Antibody variants against the nickel protein HypA

The target was the hydrogenase maturation factor HypA from Mobiluncus, a member of a family that helps deliver nickel to hydrogenases. The site combined the face of a helix near the N-terminus with a neighboring strand near the C-terminus, and the binder was an antibody Fv. All structures and binding effects described here were inferred by computation, and none was measured.

Target sequence: MHELALARSIFRIADRAAAGRAVSTIYLDVGVLRQVVPDALDFAWGCMSRQSENLARSKLRINLVSAVITCEECGADTPIDDNLIFACATCNSTRYHVKTGEEFILTEMDVS

Starting antibody: VH: EVTLKESGPALVKPTQTLTLTCTFSGFSLKTTIVGLGWIRQPPGKALEWLANIDYKDKNRYNPSLKNRLTISKDTSKNQVVLTMTNMDPVDTATYYCARVLGFIIFVWGQGTMVTVSS VL: DIQMTQSPSSLSASVGDRVTITCLASEDLEELLAWYQQKPGKAPKLLIYAGVFLQSGVPSRFSGSGSGTDYTLTISSLQPEDFATYYCQQAVDEHVTFGGGTKVEIK

This is the structural model for those sequences.
Amino acid sequence: MHELALARSIFRIADRAAAGRAVSTIYLDVGVLRQVVPDALDFAWGCMSRQSENLARSKLRINLVSAVITCEECGADTPIDDNLIFACATCNSTRYHVKTGEEFILTEMDVS
Amino acid sequence: EVTLKESGPALVKPTQTLTLTCTFSGFSLKTTIVGLGWIRQPPGKALEWLANIDYKDKNRYNPSLKNRLTISKDTSKNQVVLTMTNMDPVDTATYYCARVLGFIIFVWGQGTMVTVSS
Amino acid sequence: DIQMTQSPSSLSASVGDRVTITCLASEDLEELLAWYQQKPGKAPKLLIYAGVFLQSGVPSRFSGSGSGTDYTLTISSLQPEDFATYYCQQAVDEHVTFGGGTKVEIK
Repeated sequence: MHELALARSIFRIADRAAAGRAVSTIYLDVGVLRQVVPDALDFAWGCMSRQSENLARSKLRINLVSAVITCEECGADTPIDDNLIFACATCNSTRYHVKTGEEFILTEMDVS
Repeated sequence: EVTLKESGPALVKPTQTLTLTCTFSGFSLKTTIVGLGWIRQPPGKALEWLANIDYKDKNRYNPSLKNRLTISKDTSKNQVVLTMTNMDPVDTATYYCARVLGFIIFVWGQGTMVTVSS
Repeated sequence: DIQMTQSPSSLSASVGDRVTITCLASEDLEELLAWYQQKPGKAPKLLIYAGVFLQSGVPSRFSGSGSGTDYTLTISSLQPEDFATYYCQQAVDEHVTFGGGTKVEIK
């Protein structure tokens, strides 16, 4: 399961960072193009976090980051909505790179 | 938005003590697990970690330099200070302040070049 | 302390090439490894850590893989802005150590 593998990766980082301290909240920025299901990740975290006394009561706080592409022909930024049209709104080029929307970042952790 | 700004002398004479200050904003060293650290890079050479400090004043030092390094914080000023004693020309480098979590460096300052020469 | 051996120390490549950079650790990192990009005269920038964590503004052509002691950064289609020096860093031990760096140059 994709979300279970992600939860394992979060656990590795969070358990080391906790360093014997009880954690209450773990903050994540997740790009919408990562196709993460927040409820599934929360469930996977509940299962994974029980393996550490320091993380067992912790919760994820997931901030979804919207998708934006930058045109490689004209340089314009185009927001990508639910239509998933990956083309520059200014010049219709399909030569682009993703500016935002592919992030997966553990940004902060609060102690209990 | 997280910001880090290094300040200190550009030139230090051999044997003098270097004092560098990192002024930060956008996070707290009082209530989160996040820490601050210092990394240096001699011209044309690899990165070298120096020290970390976290919200409980847990200080970690590069073992090869630990007798020369002191890291401290003043949370009322949003500052972390690095002191390095007995400077030598081989210590000439760019010094970076950094925001760390779980030993990973998430945010780097722009760096400040320190030259050690007579 | 954990020793990090990075290879190659430099490479030359063309725009569009697939580039791989290898980092070998003296002991198991449990996938706790970070990759940084540094352009001349600039501070390093975090790209990827722990294989799956991708920083804001980092293109998806950058990927990290590996386990145990062997780790790889891959750039699937090299772009002009990717010519830089790349560093790996282990995040297992509190005594932080970096690889020696890999300079990626235009052919």

Heavy-chain and light-chain residues carry the prefixes H: and L:, and residues without a prefix belong to the target. Numbering runs sequentially along each chain rather than following an antibody scheme. Each step was made from, and compared with, the best design up to that point, called the parent sequence.

Step 1 was H:I33P, in CDR-H1. The isoleucine lay against target A17, R21, M109 and V111, and its backbone hydrogen-bonded to that of M109. Predicted binding was reduced. The variant could not be placed reliably on the target, but proline has no amide hydrogen and restricts the main chain, so it may have disturbed the backbone pairing.

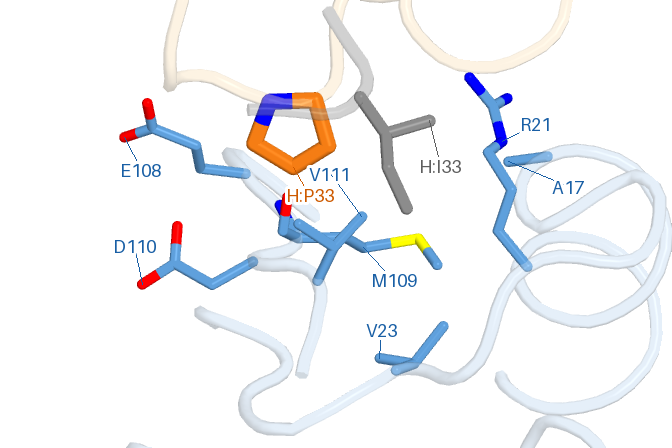
H:I33P laid onto the parent's pose near A17, R21, M109 and V111, with the old side chain gray, the new one orange and target residues blue. These views use one predicted model apiece and draw its polar contacts as dashes; the description keeps to bonds found in a majority of the models.

Step 2, L:F53I, changed a CDR-L2 phenylalanine that sat between S9 and I10 of the target helix and F104 and I105 of the strand. The replacement reduced predicted binding. No trustworthy pose emerged, though a smaller, branched side chain would plausibly span that gap less well than a ring.

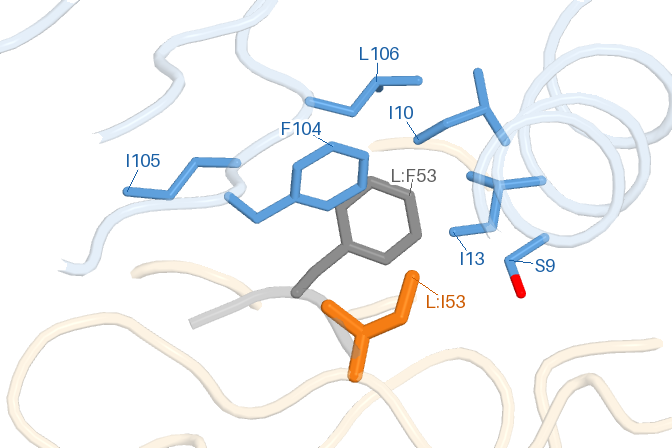
L:F53I beside target S9, I10, I13, F104 and I105.

Step 3 combined L:E31F + L:V52Y. The CDR-L1 glutamate formed a salt bridge with target R12, while the CDR-L2 valine touched L6 and F104 and hydrogen-bonded through its backbone to R34. Predicted binding was greatly reduced, and the arrangement of the complex was uncertain. Loss of the charge pair, crowding by the tyrosine, or both could have been responsible.

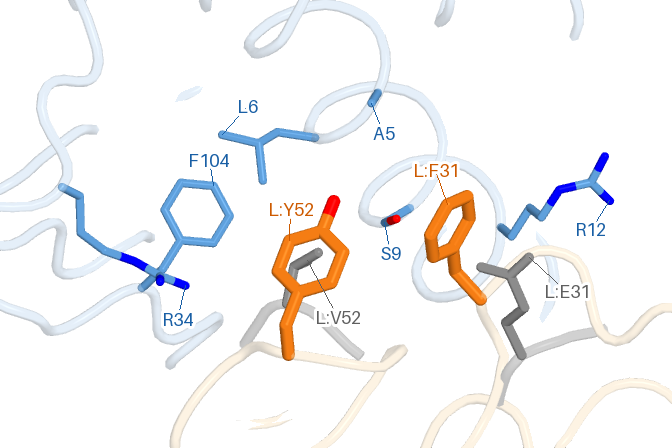
L:E31F + L:V52Y with target L6, R12, R34 and F104.

Step 4 tried H:I33V, taking one carbon from the side chain that met A17, R21, M109 and V111. The result was reduced predicted binding, with no dependable pose to inspect. Valine can still make backbone hydrogen bonds, which suggested that the reach of the isoleucine side chain mattered in its own right.

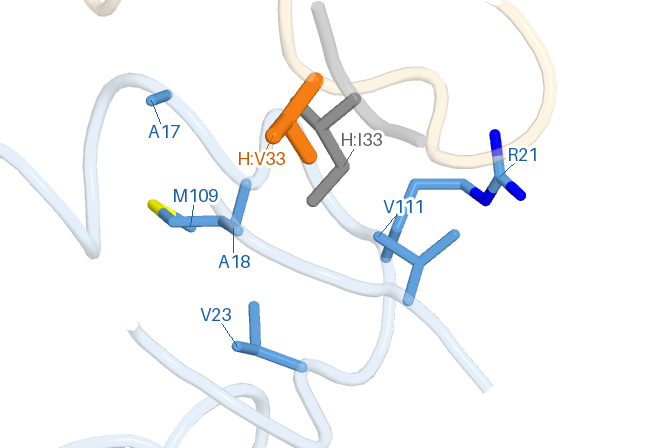
H:I33V among target A17, R21, M109 and V111.

Step 5 was L:L54F, in CDR-L2. The leucine rested on target E102 and paired its backbone with that of F104. Predicted binding improved greatly, and the variant became the parent sequence. The phenylalanine kept the backbone bond but no longer rested on E102, and the contacts of H:I33 with R21 and L:V52 with F104 also disappeared. The gain belonged to this single replacement, yet the contacts did not explain it.

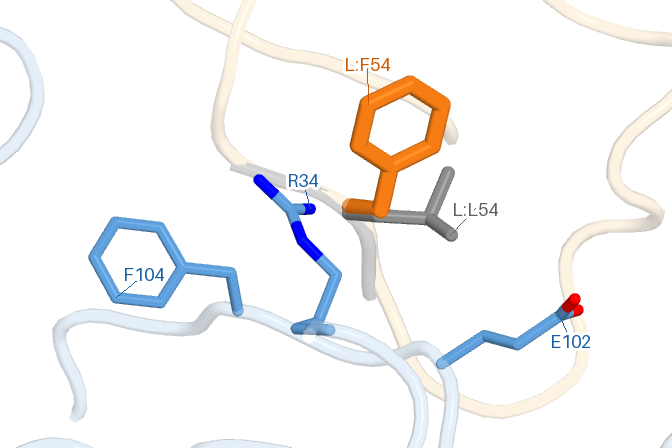
L:L54F near target R34, E102 and F104.

Step 6 introduced L:Q55M + L:V92Y. The CDR-L2 glutamine lay on target I105, and the CDR-L3 valine reached R16 through a backbone hydrogen bond. The pair improved predicted binding, and both were carried forward. Methionine stayed on I105, while tyrosine kept the backbone bond and added packing against R16. Elsewhere, L:V52 regained F104 and L:E30 lost its salt bridge to R16. A nonpolar methionine suits an isoleucine neighbor, and an aromatic ring can lie favorably along an arginine, so either replacement may have helped.

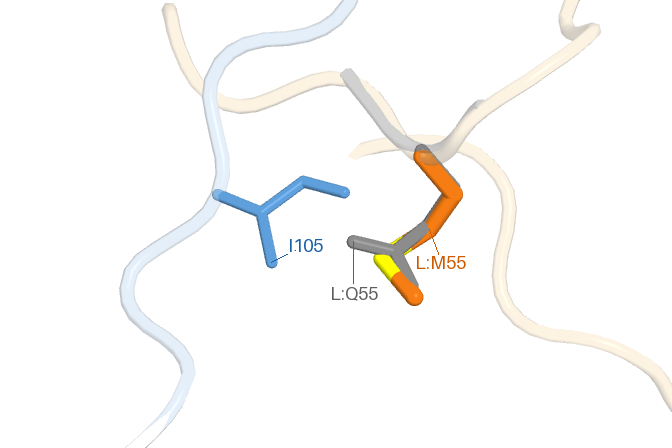
L:Q55M next to target I105.

Step 7 was H:Y55N + L:S56R. In the parent sequence, the CDR-H2 tyrosine only grazed R21 and V111, and the CDR-L2 serine touched and hydrogen-bonded to E103. Predicted binding was improved, so both replacements joined the parent sequence. The asparagine hydrogen-bonded to R21, and the arginine formed salt bridges with D29 and E103 while lying against T100 and E103. In addition, H:I33 recovered its contact with R21, and H:I104 met I13. A long cationic side chain seemed well matched to this acidic patch, although its effect was not separated from that of the asparagine.

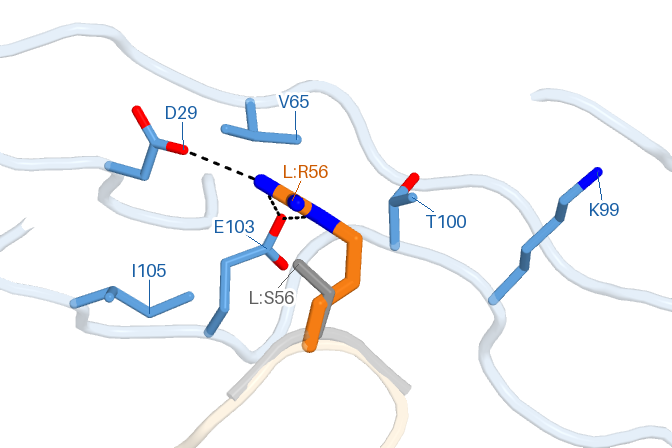
L:S56R with target D29, T100 and E103.

Step 8 paired H:I33P + L:F53L. The isoleucine held its backbone bond to M109 amid A17, R21 and V111, and the phenylalanine now touched S9, I10, I13, F104 and I105. Together the replacements reduced predicted binding. Proline lost the backbone bond and the R21 contact, leucine reached only S9 and F104, and L:V52 left L6. New contacts from H:F103, L:Y49 and L:A50 apparently did not compensate. The losses fitted the explanations proposed for steps 1 and 2.

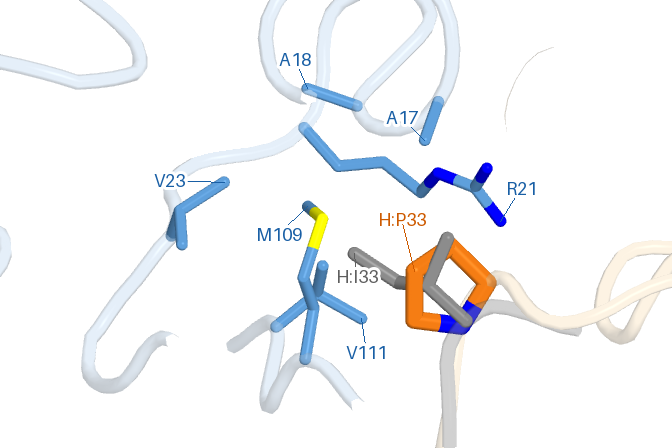
H:I33P beside target A17, R21, M109 and V111.

Step 9, H:I33R + L:E31I, changed the same isoleucine along with the glutamate that paired with R12. There was a large reduction in predicted binding. The arginine kept the backbone bond and the packing on M109 and V111 but lost A17 and R21, and the hydrogen bond from H:N55 to R21 vanished. The new light-chain isoleucine touched S9 and R12, while L:E30 took over the salt bridge. Adding positive charge near R21 and removing negative charge near R12 may both have been unfavorable along this basic stretch of the target.

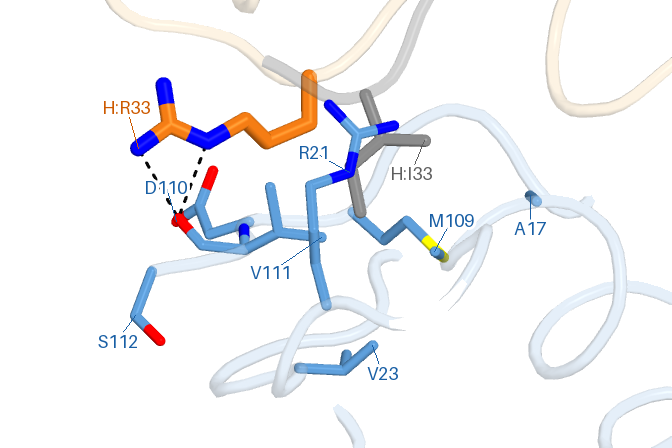
H:I33R near target A17, R21, M109 and V111.

Step 10 tested H:F106W + L:R56K. The CDR-H3 phenylalanine made only marginal contact with target I105 and L106, whereas the arginine bridged D29 and E103. Predicted binding was reduced. Tryptophan settled against I105 and L106, but H:I104 lost I13, and lysine retained only the T100 contact. Both salt bridges disappeared although the charge was conserved, suggesting that they depended on the reach and broad guanidinium group of arginine.

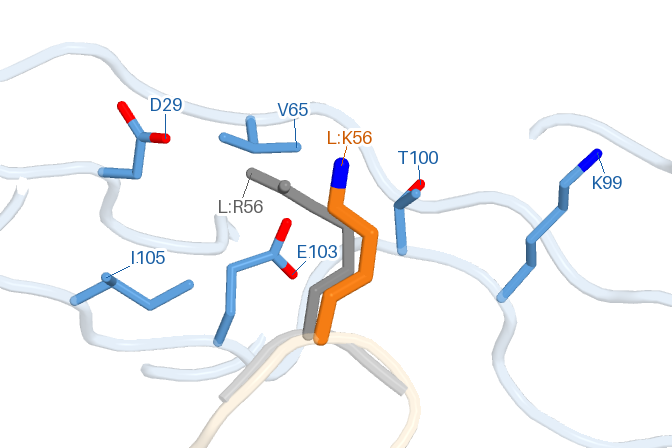
L:R56K with target D29, T100 and E103.

Step 11 was H:F106L + L:Y49E. The phenylalanine skimmed I105 and L106, and the framework tyrosine lay on I13 and hydrogen-bonded to the backbone of L106. Predicted binding was essentially unchanged, and the parent sequence was retained. Leucine remained at the fringe of the interface, while glutamate touched I13 without the hydrogen bond. H:I104, L:V52 and L:F53 each lost some packing, but H:T31 gained a backbone pairing with V111. That gain may have offset the losses, or the tyrosine's hydrogen bond may have contributed little.

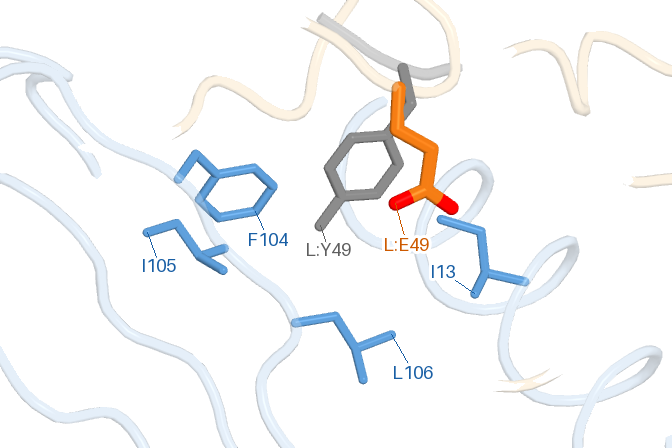
L:Y49E among target I13, F104, I105 and L106.

Step 12 enlarged two CDR-H3 residues with H:L101F + H:F106W. The leucine touched A17, and the phenylalanine sat just within reach of I105 and L106. This variant showed reduced predicted binding, even though H:F101 contacted A17, L106 and M109 and H:W106 contacted I105, L106 and T107. As in step 10, which also contained the tryptophan, H:I104 lost I13. The added bulk may have shifted the loop, a reminder that more contact need not mean a better fit.

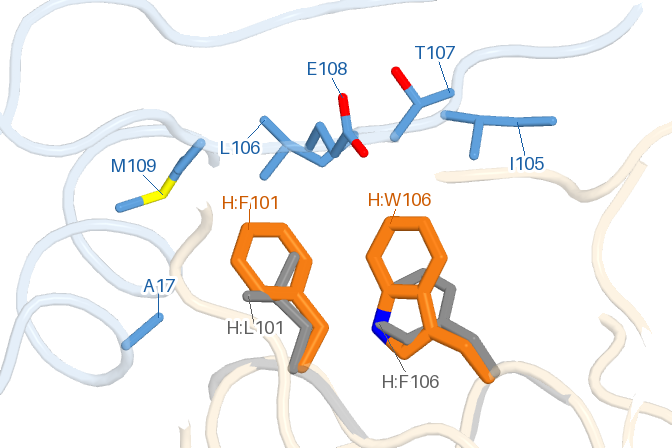
H:L101F + H:F106W with target A17, I105, L106, T107 and M109.

Step 13 brought in H:R99H + L:F53Y. The CDR-H3 arginine hydrogen-bonded to the backbone of T107, and the phenylalanine occupied the space between helix and strand. Predicted binding was sharply reduced. Histidine made no lasting contact with the target. Tyrosine kept the ring's packing and added hydrogen bonds to the backbone of S9 and I10, while H:I33 gained A18. The lost T107 bond was one plausible cause, and the cost of burying a hydroxyl in a snug, largely nonpolar space was another.

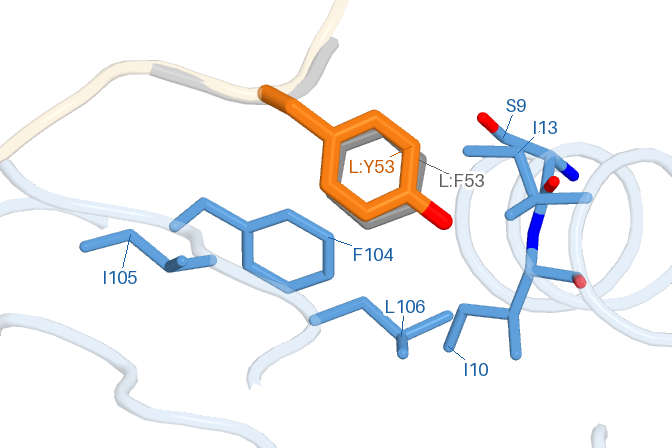
L:F53Y beside target S9, I10, I13, F104 and I105.

Step 14 was the single replacement L:R56P, at the arginine that lay on T100 and paired with D29 and E103. It reduced predicted binding. Proline gave up those contacts and touched I105 instead, and neighboring L:G57 gained a backbone bond with K99. As with lysine in step 10, the missing salt bridges offered a likely explanation, though proline may also have reshaped the loop.

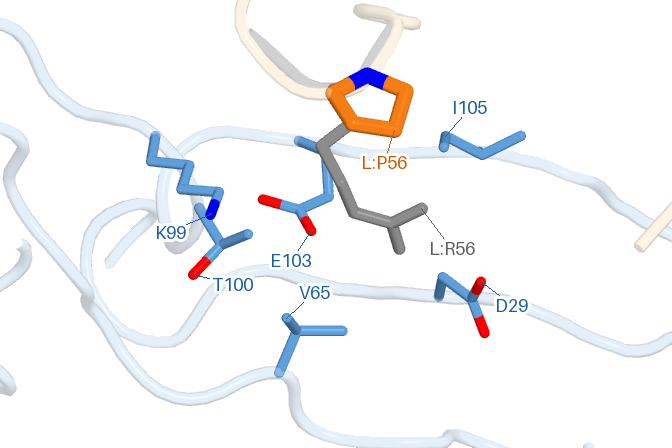
L:R56P near target D29, K99, T100, E103 and I105.

Step 15 combined H:K56T + L:A50L. The CDR-H2 lysine lay against R21, bringing like charges together, and the CDR-L2 alanine touched I13. Predicted binding stayed about the same, and neither replacement was kept. Threonine maintained the R21 contact without the charge, leucine reached S9 as well as I13, and H:R99 gained a salt bridge with E108. However, L:F53 lost I105 and L:Y92 lost a hydrogen bond to R16, so the gains and losses may have cancelled.

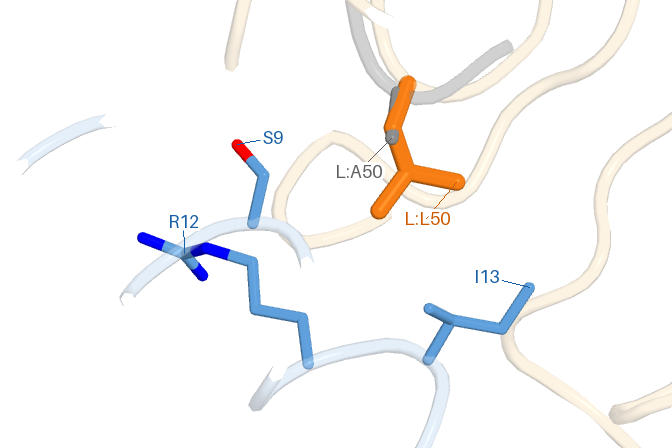
L:A50L with target S9, R12 and I13.

The best design overall was the parent sequence established in step 7, carrying H:Y55N + L:L54F + L:Q55M + L:S56R + L:V92Y. Its predicted binding was greatly improved over the start, and its interface was modelled with confidence.

Final antibody: VH: EVTLKESGPALVKPTQTLTLTCTFSGFSLKTTIVGLGWIRQPPGKALEWLANIDNKDKNRYNPSLKNRLTISKDTSKNQVVLTMTNMDPVDTATYYCARVLGFIIFVWGQGTMVTVSS VL: DIQMTQSPSSLSASVGDRVTITCLASEDLEELLAWYQQKPGKAPKLLIYAGVFFMRGVPSRFSGSGSGTDYTLTISSLQPEDFATYYCQQAYDEHVTFGGGTKVEIK

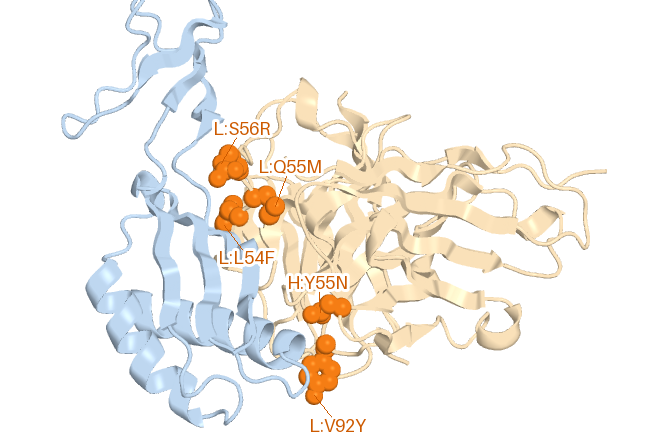
The whole final complex, with the target pale blue, the binder pale orange and side chains that differ from the start shown as orange spheres.

Taken together, the predictions favored a binder that paired its backbone with the target strand, through H:I33 at M109 and L:F54 at F104, and covered the surface between helix and strand with closely fitted nonpolar side chains. Single replacements gave the clearest support to isoleucine at H:33, phenylalanine at L:53 and L:54, and arginine at L:56 facing D29 and E103. Paired replacements gave less direct support to methionine at L:55 on I105, tyrosine at L:92 along R16, asparagine at H:55 by R21, glutamate at L:31 opposite R12, and arginine at H:99 reaching the T107 backbone. Positions L:49, L:50 and H:56 appeared more tolerant.

The predictions argued against proline or a shorter side chain at H:33, a smaller aliphatic residue at L:53, and giving up the salt bridges of L:56. With less certainty, they also disfavored a hydroxyl on the L:53 ring, extra bulk at L:52 or in CDR-H3, and a more positive surface opposite the target's R12 and R21.